Sequence variants of a nanobody modelled against an Allokutzneria universal stress protein

The target was a universal stress protein family protein from Allokutzneria.

Target sequence: MPATAVVRVPEPRTGTRRPCARVVVGIDGSYWSDMALTWAARHASRTDADLRIVSRQDPNPLPGLLAASTGSRLLVLGCRGDQHRAFGLGALVLPVAGSARCDTLVVRGRWHAIAGHQGLVTAIINGGNQDTAVLRAANRIAKVYGSALRVHTRSDGNALDAVFRATDSDILVVARGDAARCGTVTRFALHHAPCPVLVVRQR

Starting nanobody (numbered sequentially, not by an antibody scheme): QVQLVESGGGLVQAGGSLRLSCAASGFAIKYSEMAWYRQAPGKEREWVAAITGLQGYAKYADSVKGRFTISRDNAKNTVYLQMNSLKPEDTAVYYCYVDTYSPYWGQGTQVTVSA

This is the structural model for those sequences.
């Protein structure tokens, strides 16, 4: 087993060891899926997790992606697919982020943020029952990278404006909202954030 | 276990060219974002170029666009920085960088561009 591999797939052991966590990434050969793969590989390496790559094989890959999210720590996607859909958000992002069985990281925004150069994670909370999950996820990911954590509350101003101004952040952390669809702030972040967006599943 | 070993630095006249190499071990570069940084005396370390993605997408700082080219050879696990039309302002120690299991830096290689 070469020591140069970034990606590893350790065999589970019975007995006293627990399985490695799993990071799943969906790819389709596009620019954004390549960015997502690179992000996911680094994250899996940093967290000693297995990386599972799910390639597009069907016209509708949604069921496969949702199935792969079961038992996974994180599902990673690019914000858009092939070049023929260059405008707006890719068709799978909202359904996956709204229905995945784990948190979803959507790679988008400025290259420096995707690369993790800026050392800041921003969480948006709104005073609701999802705040704890958002804060826990934001704190965990900030610790993985040694980043500072900034928390935007409702009293700090308009949440949508906070999304636009998150140019100094490597990751924006938001709650998923409703089970079948994402909430308003989260949909806005997925369309407009200048950095990767972590959509935190309730629980 | 991760190692980055730079080579190819040296003294060159303005307008000249150099090619830097960064031989990597302990991980596969094709799944990583590989970058070059530089640090001139008395200045902060600054990002120069990066290569990422399976297709090898390159990004550059504005100060080097059109003059420098980052590339890689995944089979040799090596990243390159081709530096053309060098200017005295390019004089610096050049560092190879990767963020994988943790952040790793190479030892640096000196590039000196004389007027």
């Amino acid at each position: 087993m070469p020591a140069t591999a970034v990606v590893r797939v350790p065999e589970p052991r019975t007995g006293t060891r627990r399985p490695c966590a799993r990071v799943v990434v969906g790819i389709d050969g596009s620019y954004w899926s390549d960015m997502a793969l690179t992000w996911a590989a680094r994250h899996a390496s940093r967290t000693d997790a297995d990386l599972r790559i799910v390639s597009r094989q069907d016209p509708n890959p949604l069921p496969g992606l949702l199935a792969a999210s079961t038992g996974s720590r994180l599902l990673v996607l690019g914000c858009r697919g092939d070049q023929h859909r260059a405008f707006g958000l890719g068709a799978l992002v909202l359904p996956v982020a709204g229905s995945a069985r784990c948190d979803t990281l959507v790679v988008r925004g400025r290259w420096h943020a995707i690369a993790g150069h800026q050392g800041l994670v921003t969480a948006i909370i709104n005073g609701g029952n999802q705040d704890t999950a958002v804060l826990r996820a934001a704190n965990r990911i900030a610790k993985v990278y040694g980043s500072a954590l900034r928390v935007h509350t409702r009293s700090d101003g308009n949440a949508l404006d906070a999304v636009f101004r998150a140019t100094d952040s490597d990751i924006l952390v938001v709650a998923r909202g409703d089970a079948a669809r994402c909430g308003t702030v989260t949909r806005f972040a997925l369309h407009h954030a200048p950095c990767p967006v972590l959509v935190v599943r309730q629980r | 276990q991760v190692q980055l070993v730079e080579s190819g630095g040296g003294l060159v006249q303005a307008g000249g060219s150099l090619r830097l190499s960064c031989a990597a071990s302990g991980f596969a570069i094709k799944y990583s974002e590989m970058a070059w940084y530089r640090q001139a005396p008395g200045k902060e370390r600054e990002w120069v170029a990066a290569i990422t993605g399976l297709q090898g997408y390159a990004k550059y700082a504005d100060s080097v666009k059109g003059r420098f080219t980052i590339s890689r050879d995944n089979a040799k696990n090596t990243v390159y920085l081709q530096m053309n039309s060098l200017k005295p302002e390019d004089t610096a120690v050049y560092y190879c960088y990767v963020d994988t299991y943790s952040p790793y830096w190479g030892q640096g290689t000196q590039v000196t561009v004389s007027a």

All structures and binding effects were computed from modelled interfaces, not measured.

Round 1 tested p.Phe27Leu/p.Ala50Ser in the binder. Phe27 had no steady contact, while Ala50 lay against target Trp111. In a word, the prediction was worse. The variant could not be placed confidently, though a polar serine may have suited the indole ring less than alanine did.

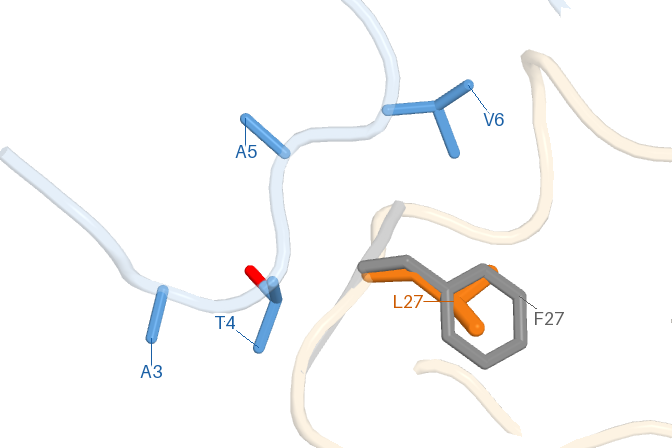
Binder p.Phe27Leu, overlaid on the earlier pose near target Ala3 to Val6, with the old side chain gray, the new orange and target residues blue. These views use one predicted model apiece and draw its polar contacts as dashes; the text goes by what most predictions agree on, which may be fewer bonds.

Round 2 introduced p.Thr52Tyr/p.Tyr57Leu in CDR2. Thr52 touched target Met35 and hydrogen-bonded to Thr38, while Tyr57 covered target Tyr31, Asp34 and Met35. The mutations weakened predicted binding. No reliable pose emerged; crowding at 52 or lost aromatic surface at 57 could have been responsible.

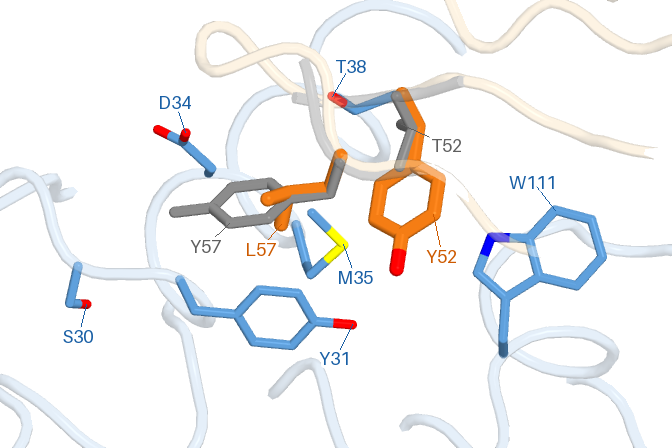
Binder p.Thr52Tyr/p.Tyr57Leu, overlaid on the earlier pose near target Tyr31, Asp34, Met35 and Thr38.

In round 3, p.Tyr101Ser/p.Ser102Gly altered CDR3 residues that respectively rested on target Ser45 and grazed Arg46. Predicted binding improved, and this variant became the parent sequence. Both contacts persisted, and binder Glu33 gained a hydrogen bond to target Trp111. The loop may have settled more easily, though neither mutation was tested alone.

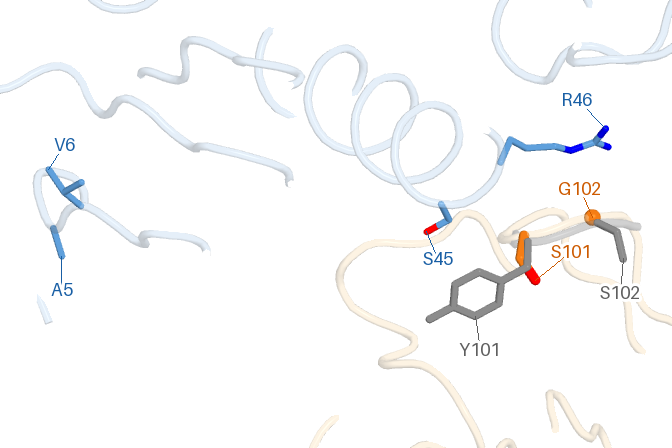
Binder p.Tyr101Ser/p.Ser102Gly beside target Ser45 and Arg46.

Round 4 tested p.Thr100Tyr/p.Gly102Tyr. Thr100 lightly touched target Arg42, Ser45 and Arg46, and Gly102 only the last. The computed verdict was far worse. No dependable pose was found, perhaps because the loop could not accommodate two rings beside the target helix.

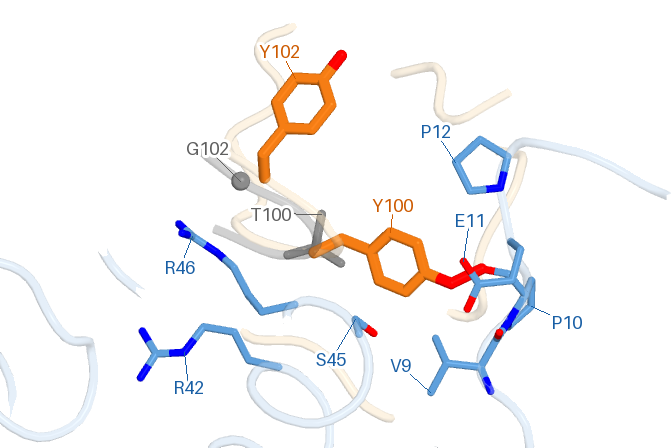
Binder p.Thr100Tyr/p.Gly102Tyr near target Arg42, Ser45 and Arg46.

Round 5 introduced p.Ser32Phe/p.Gly102Arg, at CDR1 and CDR3 sites that only brushed target Thr38 and Arg46, respectively. The pair greatly strengthened predicted binding and joined the parent sequence. Phe32 packed against target Val9, Ala41, Arg42 and Ser45, whereas Arg102 remained peripheral. Binder Phe27 reached target Pro10, the binder's Ser101 backbone bonded to target Ser45, and binder Ala50 eased off target Trp111. Filling the space between Val9 and the helix with a hydrophobic ring probably helped, although this effect was not isolated.

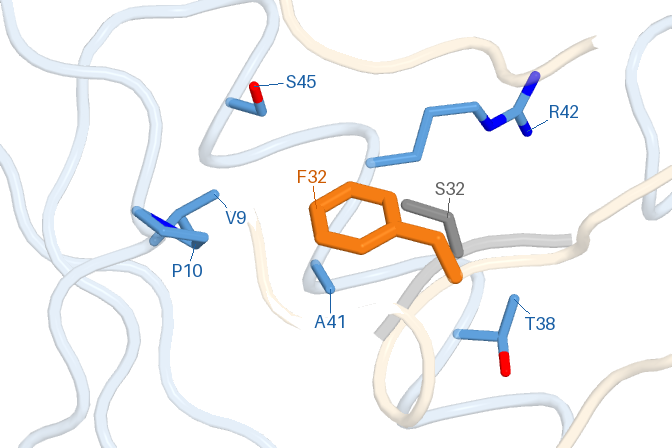
Binder p.Ser32Phe among target Val9, Ala41, Arg42 and Ser45.

In round 6, p.Phe32Thr/p.Ser101Asp replaced that ring and a serine whose backbone bonded to target Ser45 and Arg46. Modelled binding deteriorated sharply. Thr32 merely grazed target Thr38, and Asp101 kept neither hydrogen bond. Threonine was probably too short to fill the space, and aspartate formed no compensating salt bridge.

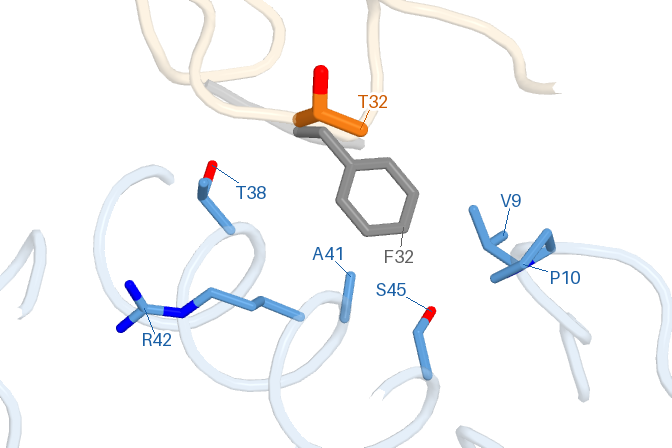
Binder p.Phe32Thr among target Val9, Thr38, Ala41 and Arg42.

Round 7 tested p.Ala28Trp/p.Lys59Leu. Ala28 had no stable partner, and Lys59 lay against target Trp111. The prediction, in short, was worse. Trp28 found no partner either, Leu59 retained the packing, and binder Leu54 lost its backbone bond to target Asp34. The added hydrophobic surface apparently offered nothing in return.

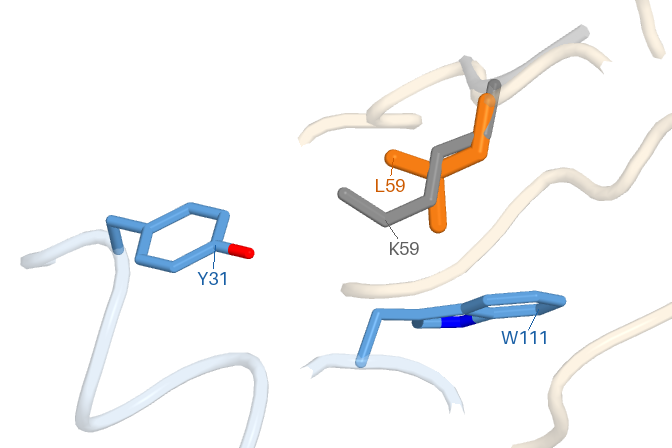
Binder p.Lys59Leu beside target Tyr31 and Trp111.

Round 8 introduced p.Gln55Gly/p.Thr100Leu. The Gln55 backbone bonded to target Asp34, while Thr100 skimmed target Arg42, Ser45 and Arg46. These mutations markedly weakened predicted binding. Gly55 kept its bond and Leu100 made only marginal contacts, but binder Thr52 traded target Met35 and Thr38 for Asp34, suggesting that CDR2 had shifted.

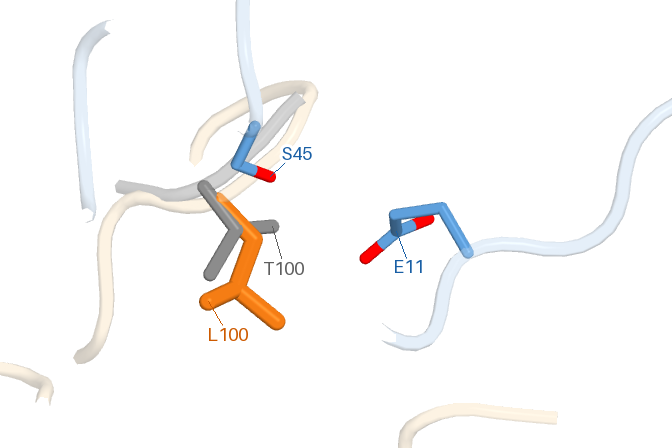
Binder p.Thr100Leu near target Glu11 and Ser45.

In round 9, p.Gly26Arg/p.Gly53Val replaced one glycine grazing target Pro10 and another whose backbone bonded to target Thr38. Predicted binding deteriorated greatly. The pose was uncertain, but the close approach of position 53 to the helix may have left no room for a branched side chain.

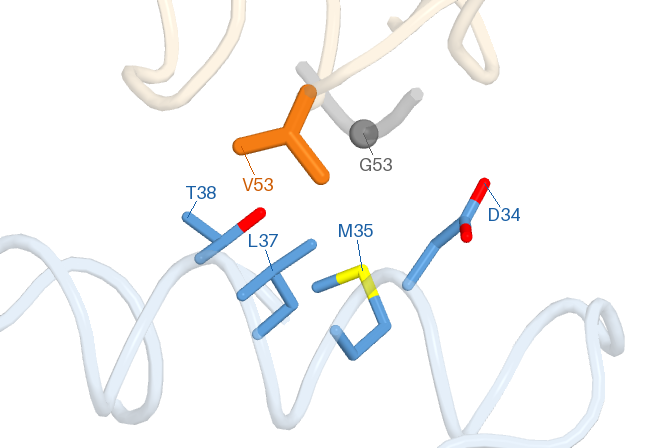
Binder p.Gly53Val beside target Asp34, Met35, Leu37 and Thr38.

Round 10 tested p.Tyr31Asn/p.Ala50Asn. Binder Tyr31 rested on target Val7 and Leu37, and Ala50 just reached target Trp111. Summed up, the prediction was much worse. Both asparagines made only faint contacts, and binder Phe27, Phe32 and Thr52 each lost a packing partner. A small amide at 31 probably covered the hydrophobic patch poorly.

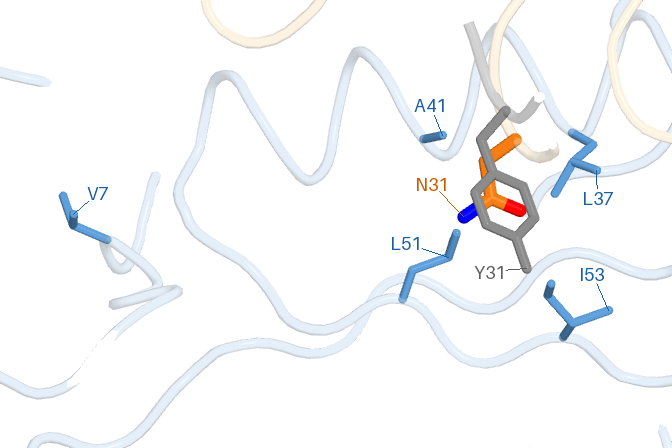
Binder p.Tyr31Asn among target Val7, Leu37, Ala41, Leu51 and Ile53.

Round 11 introduced p.Tyr31Phe/p.Tyr104Ile, changing the same CDR1 tyrosine and a CDR3 tyrosine without steady contacts. The pair weakened modelled binding. Phe31 still covered target Val7 and Leu37, and Ile104 stayed off the target, so the contacts did not explain the decline.

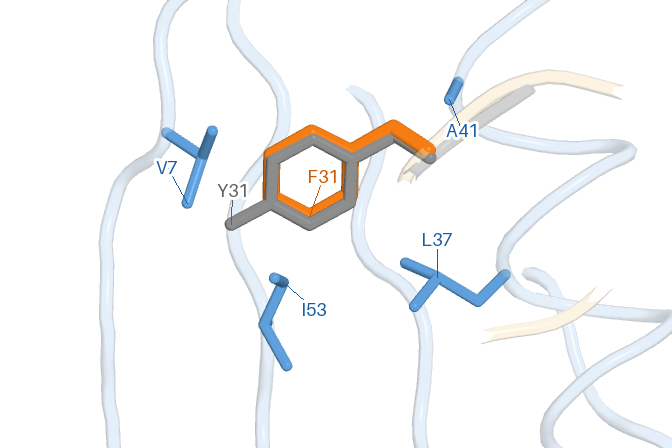
Binder p.Tyr31Phe beside target Val7 and Leu37.

In round 12, p.Gly53Asn/p.Tyr57Leu changed the glycine bonded to target Thr38 and the ring spanning target Tyr31, Asp34 and Met35. Predicted binding fell steeply, and no pose could be assigned with confidence. As in rounds 9 and 2, crowding at 53 or reduced packing at 57 was plausible.

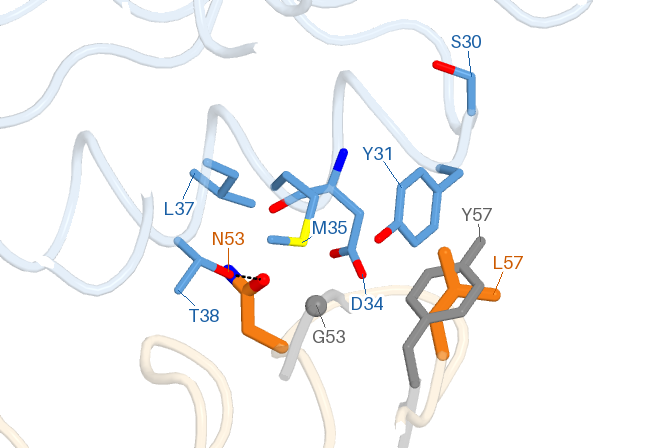
Binder p.Gly53Asn/p.Tyr57Leu near target Tyr31, Asp34, Met35 and Thr38.

Round 13 tested p.Arg102Tyr/p.Tyr104Arg. Arg102 brushed target Arg46, and Tyr104 had no regular partner. In a word, the computed result was worse. The replacements behaved like their predecessors, and binder Thr100 even gained a backbone bond to target Ser45, leaving the cause unclear.

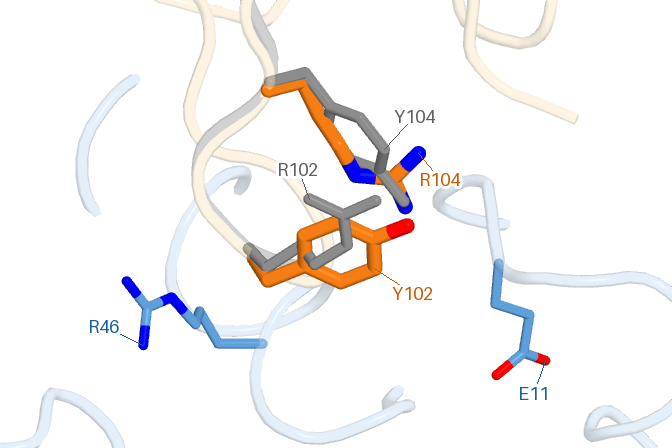
Binder p.Arg102Tyr/p.Tyr104Arg near target Glu11 and Arg46.

Round 14 introduced p.Lys59Tyr/p.Ser101Tyr, at sites contacting target Trp111 and target Ser45 and Arg46, respectively. The mutations weakened predicted binding. Tyr59 added a hydrogen bond to target Tyr31, and Tyr101 reached target Pro12. However, backbone bonds from binder positions 101 and 54 to target Arg46 and Asp34 disappeared, possibly outweighing those gains.

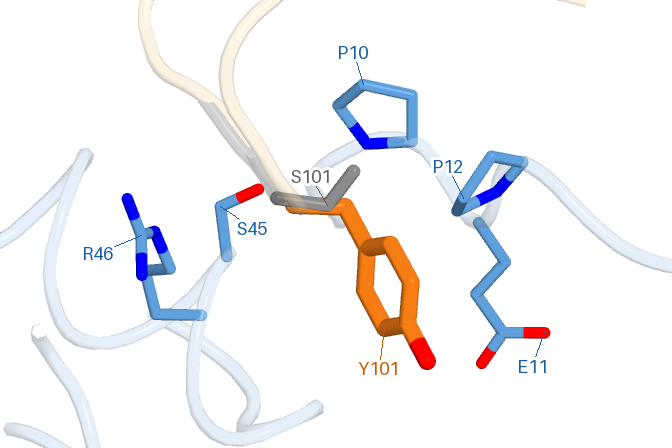
Binder p.Ser101Tyr beside target Pro12, Ser45 and Arg46.

In round 15, p.Phe32Tyr/p.Thr100Glu altered the ring between target Val9 and the helix, and the threonine skimming that helix. Modelled binding deteriorated substantially. Tyr32 kept most of the packing and hydrogen-bonded to target Ser45, which also met Glu100 but lost its bond to binder Ser101. Either the hydroxyl or the carboxylate may have been costly to accommodate there.

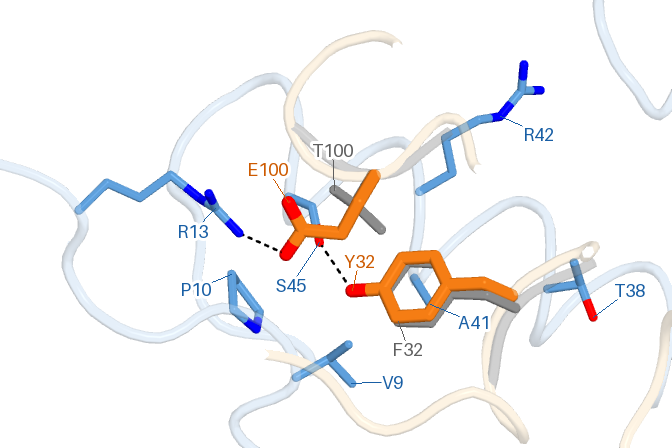
Binder p.Phe32Tyr/p.Thr100Glu among target Val9, Ala41, Arg42 and Ser45.

Round 16 tested p.Gly26Tyr/p.Leu54Tyr. Gly26 grazed target Pro10, while Leu54 touched target Leu37 and bonded through its backbone to Asp34. The prediction came out worse. Tyr26 remained marginal; Tyr54 extended to target Met1 and Ile27 but lost the bond. Binder Phe32 and Trp47 also lost packing, suggesting that the added bulk displaced the nanobody.

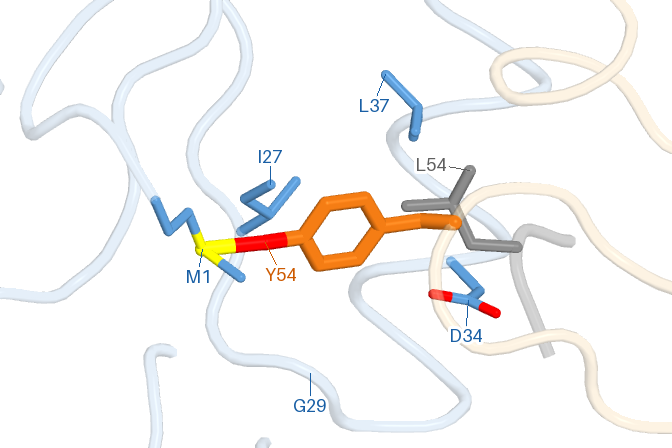
Binder p.Leu54Tyr near target Met1, Ile27, Asp34 and Leu37.

Round 17 introduced p.Ser101Arg/p.Arg102Lys, replacing the serine bonded to target Ser45 and Arg46 and the arginine brushing the latter. The pair left predicted binding about as it was and was not retained. Arg101 preserved both backbone bonds and reached target Glu11, while Lys102 stayed peripheral. Backbone placement at 101 therefore seemed more important than side-chain size.

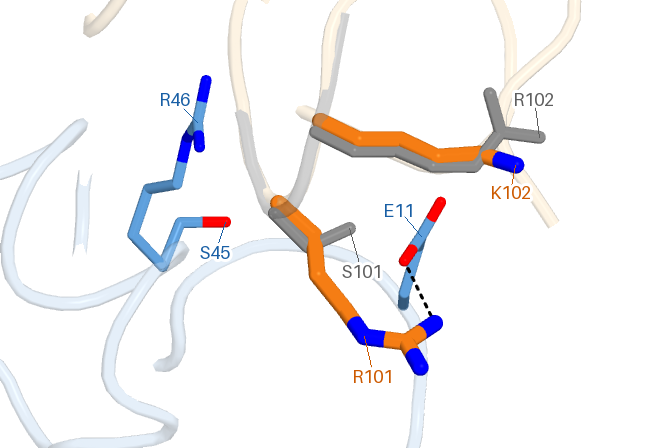
Binder p.Ser101Arg/p.Arg102Lys beside target Glu11, Ser45 and Arg46.

The best design overall was that of round 5, carrying p.Ser32Phe/p.Tyr101Ser/p.Ser102Arg relative to the start. Its interface was modelled confidently, and its predicted binding was far better than the starting nanobody's.

Final sequence: QVQLVESGGGLVQAGGSLRLSCAASGFAIKYFEMAWYRQAPGKEREWVAAITGLQGYAKYADSVKGRFTISRDNAKNTVYLQMNSLKPEDTAVYYCYVDTSRPYWGQGTQVTVSA

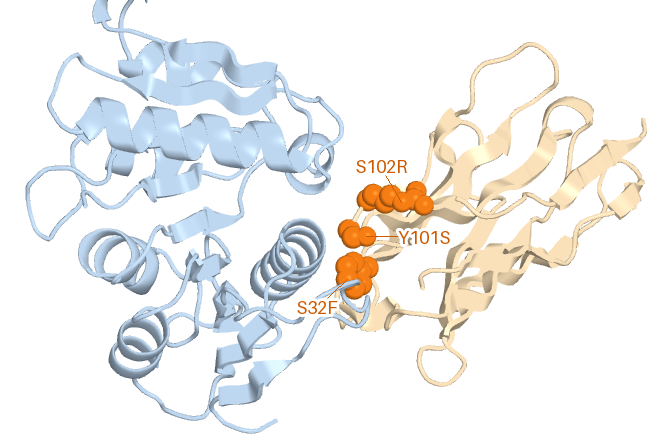
The final complex, with the target pale blue, the binder pale orange and side chains differing from the start as orange spheres.

Overall, the predictions favored a binder with aromatic CDR1 residues: Phe32 between target Val9 and the helix, Tyr31 over target Val7 and Leu37, and Phe27 on target Pro10. In CDR2 they favored compact Thr52 and Gly53 against target Thr38, aliphatic Leu54 on target Leu37, backbone bonds from 54 and 55 to target Asp34, and aromatic Tyr57 across target Tyr31 and Met35. Binder Glu33, Trp47 and Lys59 surrounded target Trp111. In CDR3, acidic Asp99 formed salt bridges with target Arg42 and Arg46, and serine or arginine at 101 preserved both backbone bonds. Variants fared worse with side chains at 53, larger residues at 100, leucine at 57, threonine or tyrosine at 32, or tyrosine at 101 or 102. Because every round changed two residues, these single-position preferences remain inferences.